# A minibinder against fungal prefoldin subunit 6

The starting design is a 73-residue minibinder that lays its first strand alongside a strand of the target, fungal prefoldin subunit 6. Every structure here is a prediction, and each reported effect rests on a computed assessment of the interface, not a measurement.

Target sequence: MSLEARLQAASADFQKLQAELADAVEARQRLDAQLSENELVRKEFAVLTPKNVVYKMIGPVLVKQEQAEATANVAKRLEFIRSEIKRMEAHLQSVSEKSEKKKQEVRPRVPASRVARPTADRCARS

Starting binder sequence: SEHRDAIVFVQPPRPNPSAAEKEQLADDVEAALKRDIRGELGDDVTITMERVLVQIAPDLVLVVADIRIDPNN

Predicted complex (target, then binder):
Amino acid sequence: MSLEARLQAASADFQKLQAELADAVEARQRLDAQLSENELVRKEFAVLTPKNVVYKMIGPVLVKQEQAEATANVAKRLEFIRSEIKRMEAHLQSVSEKSEKKKQEVRPRVPASRVARPTADRCARS
Amino acid sequence: SEHRDAIVFVQPPRPNPSAAEKEQLADDVEAALKRDIRGELGDDVTITMERVLVQIAPDLVLVVADIRIDPNN
Repeated sequence: MSLEARLQAASADFQKLQAELADAVEARQRLDAQLSENELVRKEFAVLTPKNVVYKMIGPVLVKQEQAEATANVAKRLEFIRSEIKRMEAHLQSVSEKSEKKKQEVRPRVPASRVARPTADRCARS
Repeated sequence: SEHRDAIVFVQPPRPNPSAAEKEQLADDVEAALKRDIRGELGDDVTITMERVLVQIAPDLVLVVADIRIDPNN
């Protein structure tokens, strides 16, 4: 594989990583929104009295649910969302690091102290 | 008059429903709650409902209903 072909592949890889990063950021934003919504739900459950009724709707039909089970399910969902955010933060860090490394392979814009090589197969400048 | 609170878990037909789809889900829940209450108490009641819809997951919506039931006489 020629030097030019390797640089073009690295550029394609960098663009793929940038798209992956954008997708991960968007997914993280959706998880943050879910966390906010579920915190509101937890607040609603905290003020429930025994006279309040919890249902699950299956098609047009309401099925009663135990308050304690519904509360526990919301708490489990909150724990799951928080763990997914933590996992996504680690993923974002990993993709960001890979993207930065790949960016340097595509010959980033050079600090003034860099010296260009005279041959095409060793040209780091661009 | 009587006052009830209800919390309803609903799975939307597709994840991440639009605002219009969420409003339809809330309308469907309201209708179902009214049917359930009228099945219990009969048709001689007026049912007034305030509802708040909260999306708690892409595939799960919660409807919180504050219900007031007044006898028609």

The backbones of binder Asp5, Ile7 and Phe9 pair with target Val53, Tyr55 and Met57. On one side of this pairing, the binder's first helix covers target Tyr55, Met57 and Leu62. On the other, its second and third strands meet a helical surface that includes target Glu37, Asn38, Val41 and Arg77.

## The paired strand and the helical surface

Step 1 changes binder isoleucine 56 to asparagine. The isoleucine rests against target Asn38 and Val41, and its backbone hydrogen-bonds to Asn38. With this substitution, the design likely ranks alongside the start, which remains the running best. Asn56 shifts both packing and backbone bond to target Glu37, which may offset the loss.

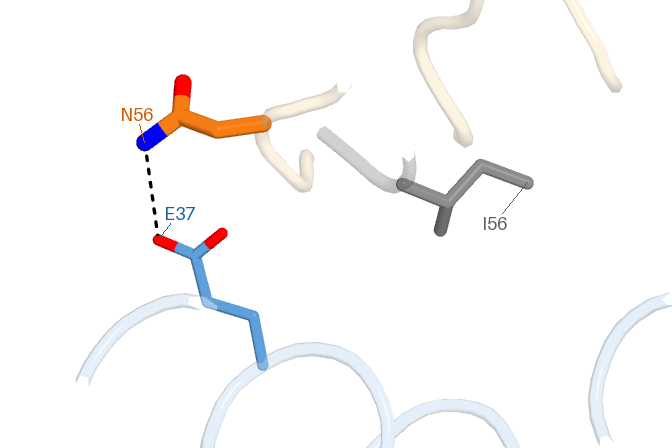
Isoleucine 56 to asparagine near target Glu37, with the old binder laid onto the new pose, the old side chain gray, the new one orange and target residues blue. Only one of the repeated predictions is pictured each time, with dashes for its possible hydrogen bonds; the text counts only contacts that most of the models share.

Step 2 changes binder aspartate 5, which hydrogen-bonds to target Asn52, to arginine. The computed result is tighter binding, and Arg5 is carried forward. It keeps the strand pairing and forms a salt bridge with target Glu44, so a positive charge probably suits this spot better than a negative one.

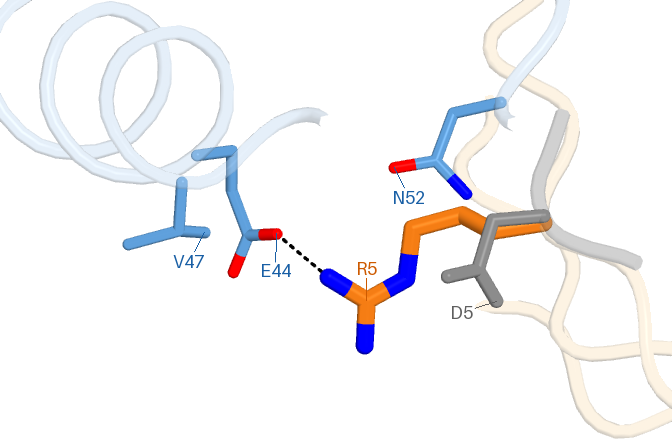
Aspartate 5 to arginine, with target Glu44, Val47 and Asn52.

Step 3 changes binder valine 54, which lies against target Glu37, to alanine. In a word, the prediction is neutral, and valine stays. Alanine only grazes target Glu37 and Val41, suggesting that the valine's contact contributes little.

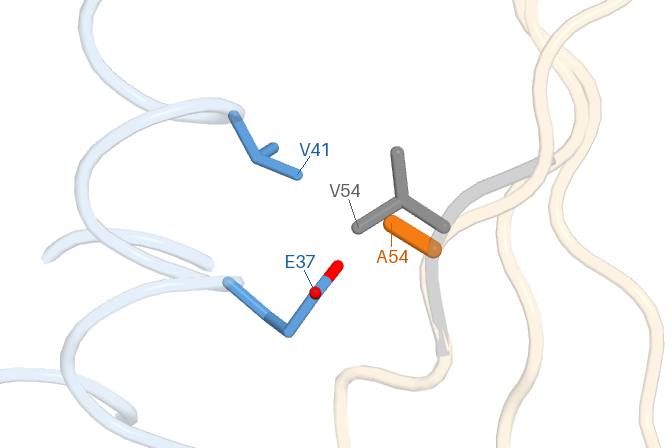
Valine 54 to alanine, with target Glu37 and Val41.

Step 4 changes binder valine 52, which has no lasting contact with the target, to arginine. The variant likely ranks level with the running best and is not kept. Arg52 forms a salt bridge with target Glu44, perhaps adding little because binder Arg5 already pairs with that charge.

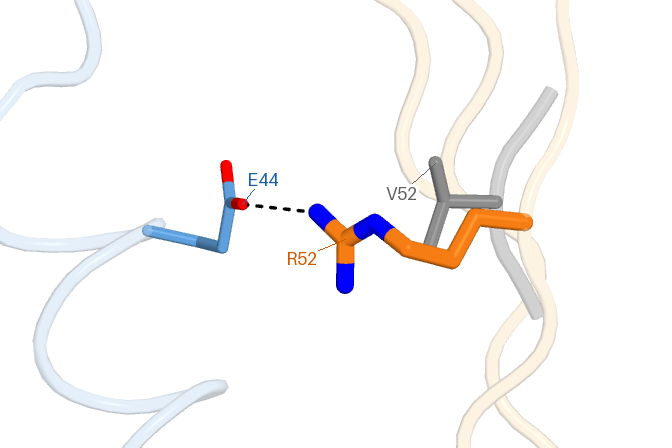
Valine 52 to arginine, with target Glu44.

Step 5 changes binder isoleucine 56, which touches target Asn38 and bonds to it through the backbone, to histidine. Binding is computed to be weaker. His56 merely brushes target Gln34 and Glu37. Unlike asparagine, it finds no replacement for the backbone hydrogen bond, which may explain the difference.

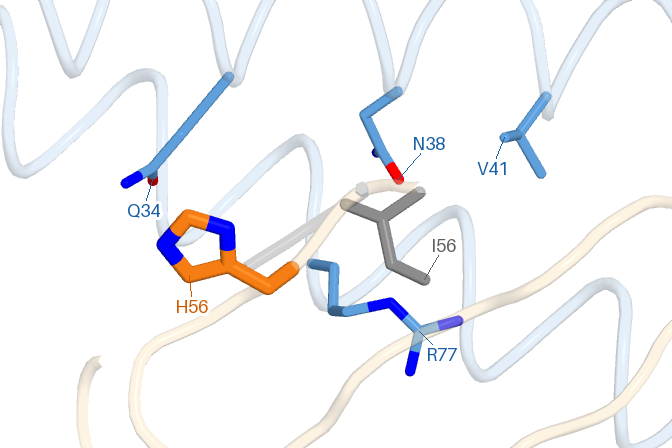
Isoleucine 56 to histidine, with target Gln34, Asn38, Val41 and Arg77.

## Both flanks of the strand pairing

Step 6 changes binder arginine 35 to phenylalanine and isoleucine 56 to glutamine. The arginine hydrogen-bonds to the backbone of target Pro60, while the isoleucine sits on target Asn38. The one-word forecast is worse. Neither new residue holds a steady contact, and a new salt bridge from binder Arg51 to target Glu44 apparently fails to compensate. Either substitution could be responsible.

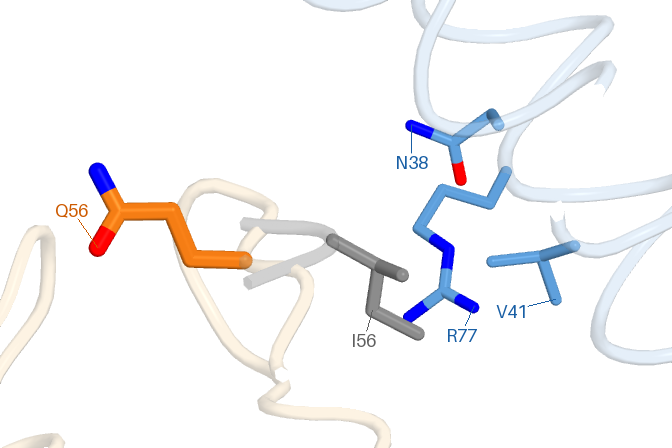
Isoleucine 56 to glutamine, with target Asn38, Val41 and Arg77.

Step 7 changes binder aspartate 36, which hydrogen-bonds to target Tyr55, to valine. The design is expected to rank alongside the running best, so aspartate stays. Valine hardly reaches target Tyr55 and Leu62, implying that the hydrogen bond is dispensable.

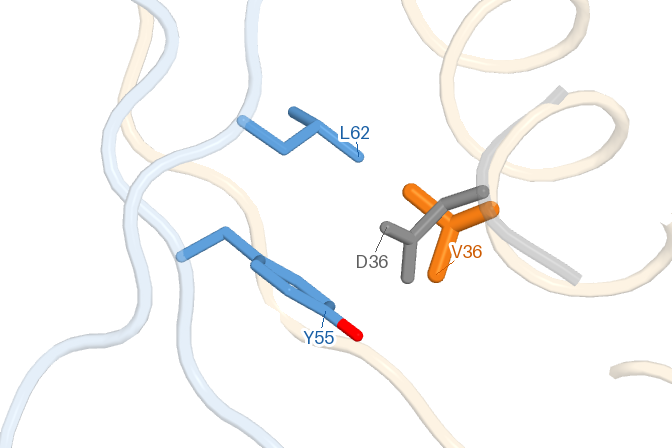
Aspartate 36 to valine, with target Tyr55 and Leu62.

Step 8 changes binder arginine 5 to methionine and valine 29 to methionine. The arginine bridges to target Glu44 and pairs with the backbone of target Val53, and the valine touches target Met57. Predicted binding is far weaker. Met5 gives up both interactions and rests on target Asn52, while Met29 still meets target Met57. Binder Arg35 also loses its bond to target Pro60. Disturbance of the strand, the helix or both could account for the drop.

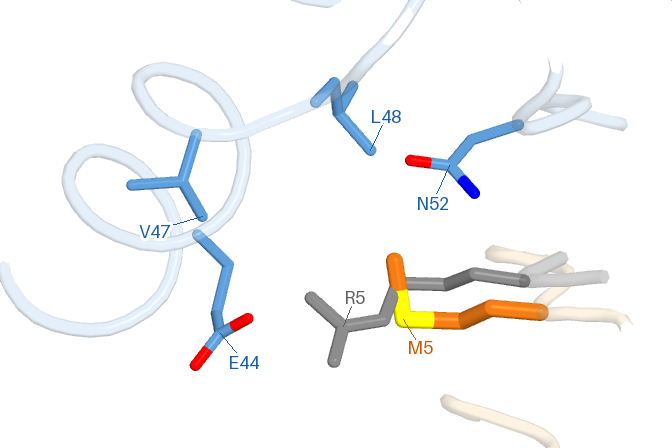
Arginine 5 to methionine, with target Glu44, Val47, Leu48 and Asn52.

## The second and third strands

Step 9 changes binder valine 54, whose contact is with target Glu37, to tyrosine. Put in a word, the prediction is better, and Tyr54 joins the running best. It spreads across target Leu40, Val41 and Glu44 and hydrogen-bonds to Glu44. Nearby, the backbone of binder Gln55 gains a bond to target Glu37. The large ring with its polar tip probably covers a partly greasy, partly charged patch that valine cannot span.

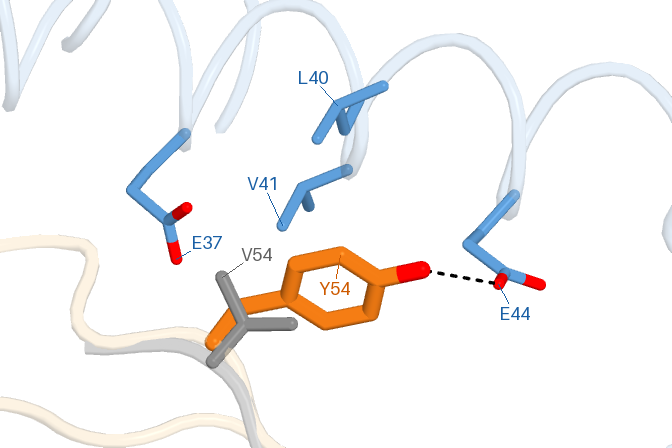
Valine 54 to tyrosine, with target Glu37, Leu40, Val41 and Glu44.

Step 10 changes binder tyrosine 54 to glutamine and isoleucine 56 to tryptophan. The tyrosine covers the patch just described, and the isoleucine now touches target Asn38, Val41 and Arg77. This pair likely ranks below the running best. Gln54 retains only target Val41. Trp56 meets target Asn38, Val74 and Arg77 and hydrogen-bonds to Asn38, though no longer through its backbone. Losing the tyrosine's coverage is a plausible cause, but the two effects cannot be separated.

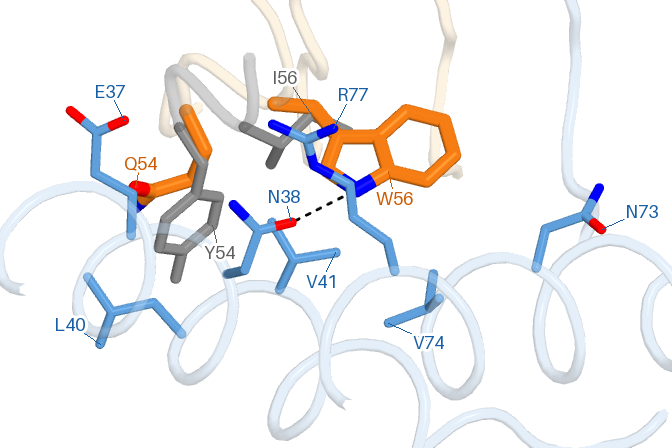
Tyrosine 54 to glutamine and isoleucine 56 to tryptophan, with target residues including Asn38, Leu40, Val41, Val74 and Arg77.

Step 11 changes binder glutamine 55, whose backbone bonds to target Glu37, to asparagine. Computed binding is essentially unaltered, and glutamine stays. Asn55 adds packing and a further hydrogen bond to Glu37, but binder Tyr54 slips off target Leu40 and Val41, so gain and loss may cancel.

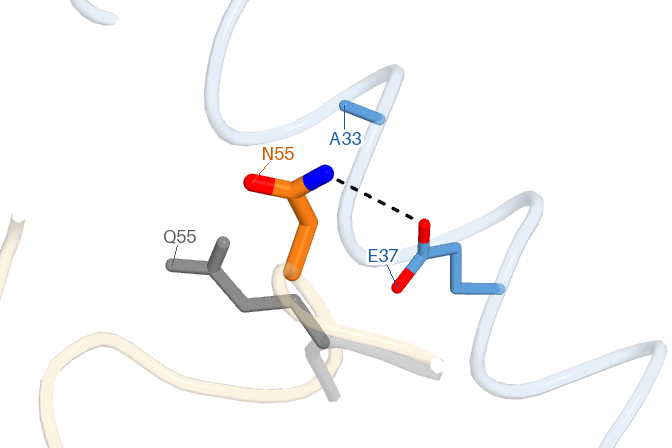
Glutamine 55 to asparagine, with target Ala33 and Glu37.

Step 12 changes binder leucine 62, which leans on target Val41, to phenylalanine. The predicted verdict is worse. The ring keeps that contact and adds target Phe45, while binder Arg5 loses touch with target Asn52. The contacts do not clearly explain the result, although crowding is possible.

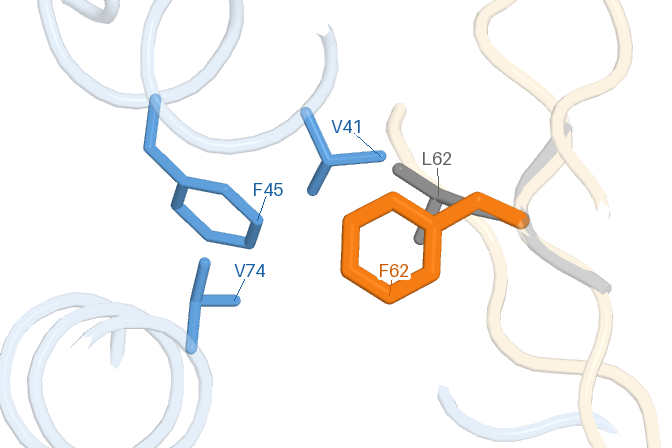
Binder leucine 62 to phenylalanine, with target Val41, Phe45 and Val74.

Step 13 changes binder arginine 5 to histidine and leucine 60 to glutamate. The arginine engages target Glu44, Asn52 and Val53, while the leucine just skims target Arg77. The variant likely ties with the running best, and neither substitution is kept. His5 retains only the Asn52 contact, and Glu60 forms a salt bridge with target Arg77. One bridge may replace the other, or the arginine's interactions may matter less in this design.

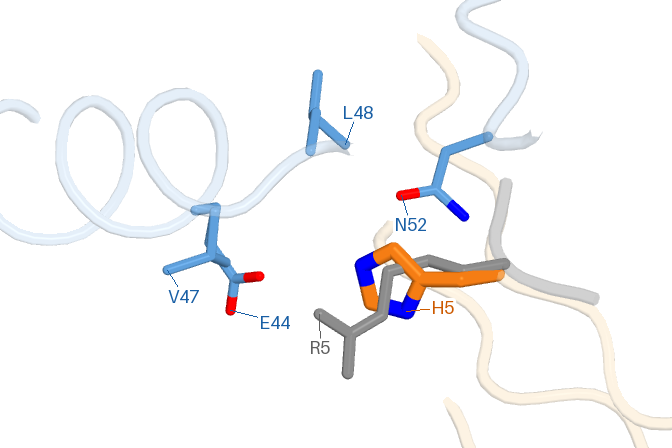
Arginine 5 to histidine, with target Glu44, Val47, Leu48 and Asn52.

Step 14 changes binder valine 52 to arginine and leucine 62 to valine. The old valine has no consistent target partner, and the leucine touches target Val41. Modelled binding is tighter, and both substitutions are carried forward. Arg52 bridges to target Glu44, Val62 stays on target Val41, and binder Tyr54 and Ile56 gain contact with target Glu37. A smaller residue at 62 may let the sheet settle closer. Arg52 alone is neutral in step 4, but that design lacks Tyr54, so neither substitution can take sole credit.

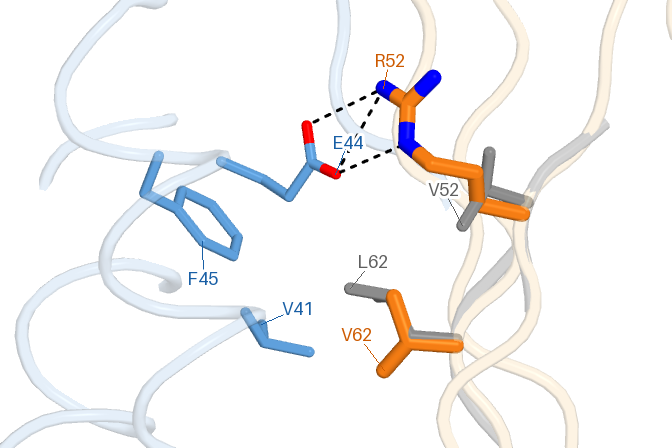
Binder valine 52 to arginine and leucine 62 to valine, with target Val41, Glu44 and Phe45.

## The first helix and first strand

Step 15 changes binder leucine 33, which covers target Tyr55 and Leu62, to glutamine. In short, the prediction is neutral, and leucine stays. Gln33 keeps only target Leu62, and binder Asp36 loses its bond to target Tyr55. This again suggests that the helix's hold on that tyrosine matters little.

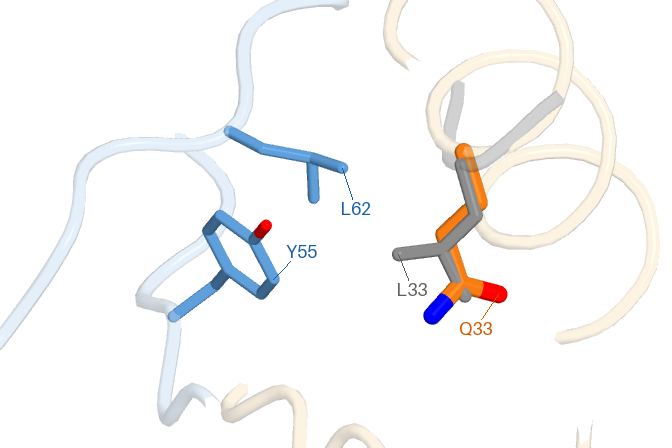
Leucine 33 to glutamine, with target Tyr55 and Leu62.

Step 16 changes binder isoleucine 7, which nestles against target Glu44, Phe45 and Leu48, to valine. The design likely ranks beside the running best and is set aside. Val7 preserves the strand pairing and touches target Phe45, Leu48 and Val54, so a slightly smaller branched side chain seems sufficient.

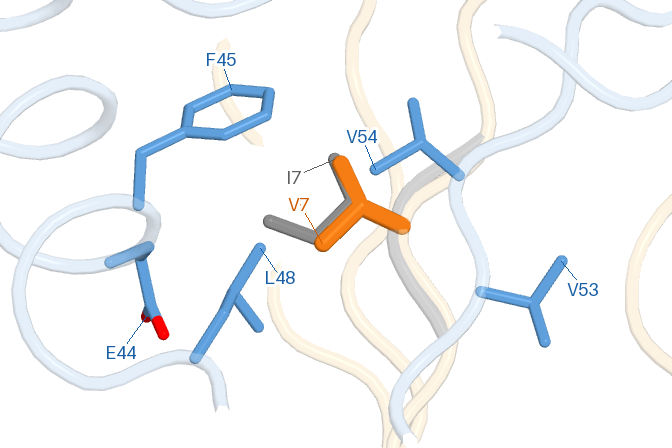
Isoleucine 7 to valine, with target Glu44, Phe45, Leu48, Val53 and Val54.

Step 17 changes binder phenylalanine 9, whose ring meets target Phe45 and Val54, to glutamine. Binding is computed to be about the same, and phenylalanine stays. Gln9 keeps the backbone bonds to target Tyr55 and Met57 and adds a hydrogen bond to target Gln65. That bond may offset the lost packing, or the backbone may do most of the work here.

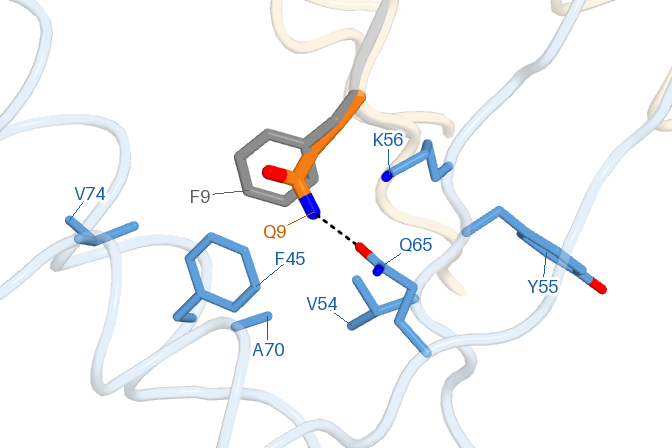
Phenylalanine 9 to glutamine, with target residues including Phe45, Val54, Tyr55 and Gln65.

Step 18 changes binder isoleucine 7, still against target Glu44, Phe45 and Leu48, to tryptophan. In a word, the expected outcome is worse. Trp7 keeps these contacts and adds target Val54, but binder Arg5 loses both its salt bridge and its backbone pairing. The bulky ring probably pushes that end of the strand out of place.

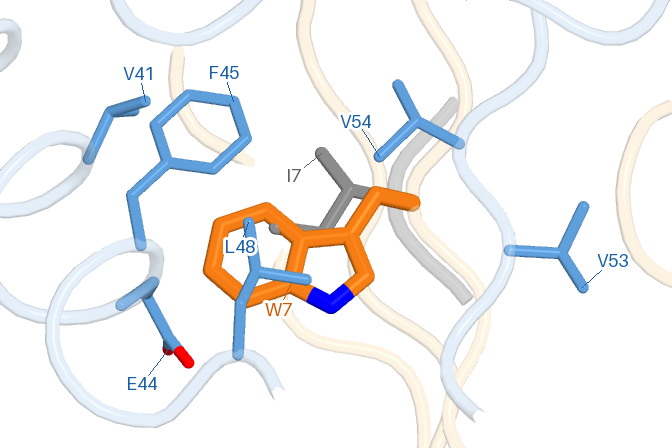
Isoleucine 7 to tryptophan, with target residues including Glu44, Phe45, Leu48 and Val54.

Step 19 changes binder valine 29 to tyrosine and valine 62 to leucine. The valines touch target Met57 and Val41, respectively. With both substitutions, the binder likely falls below the running best. Tyr29 moves onto target Leu62, and the restored leucine keeps target Val41. Binder Ile7 and Ile56 lose their respective contacts with target Glu44 and Glu37. Extra bulk at either position could be the cause.

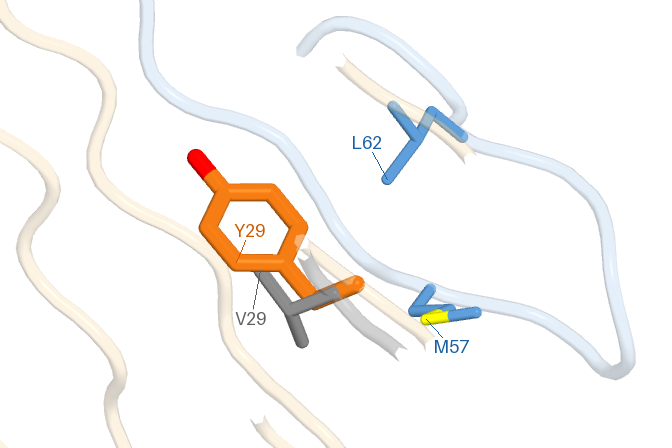
Valine 29 to tyrosine, with target Met57 and Leu62.

## The whole interface

The best design overall comes from step 14. It carries aspartate 5 to arginine, valine 52 to arginine, valine 54 to tyrosine and leucine 62 to valine. It is predicted to rank far above the start, and its interface is modelled with confidence.

Final binder sequence: SEHRRAIVFVQPPRPNPSAAEKEQLADDVEAALKRDIRGELGDDVTITMERRLYQIAPDLVVVVADIRIDPNN

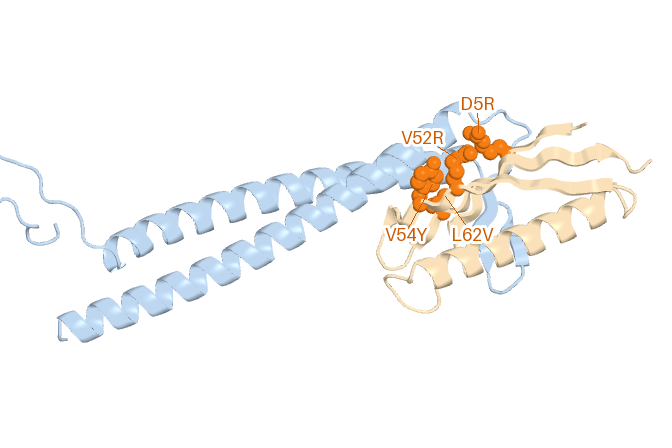
The final complex, with the target pale blue, the binder pale orange and the side chains that differ from the start as orange spheres.

The predictions favor a binder that pairs its backbone with the target strand at binder positions 5, 7 and 9, with a compact, branched hydrophobic residue at 7. Around target Glu44, they favor arginine over aspartate at binder position 5, and a tyrosine at 54 that also covers target Leu40 and Val41. Arginine at binder position 52 and valine at 62 are favored as a pair. Binder position 56 appears to need a residue that preserves a backbone hydrogen bond to the target helix, as isoleucine and asparagine do, while positions 9, 33 and 36 tolerate the changes in polarity tried.

The predictions argue against tryptophan at binder position 7, histidine at 56 and phenylalanine at 62. Larger residues at 29 are also suspect, although they appear only alongside other substitutions. Added bulk is best avoided wherever it costs the backbone hydrogen bonds along the strands.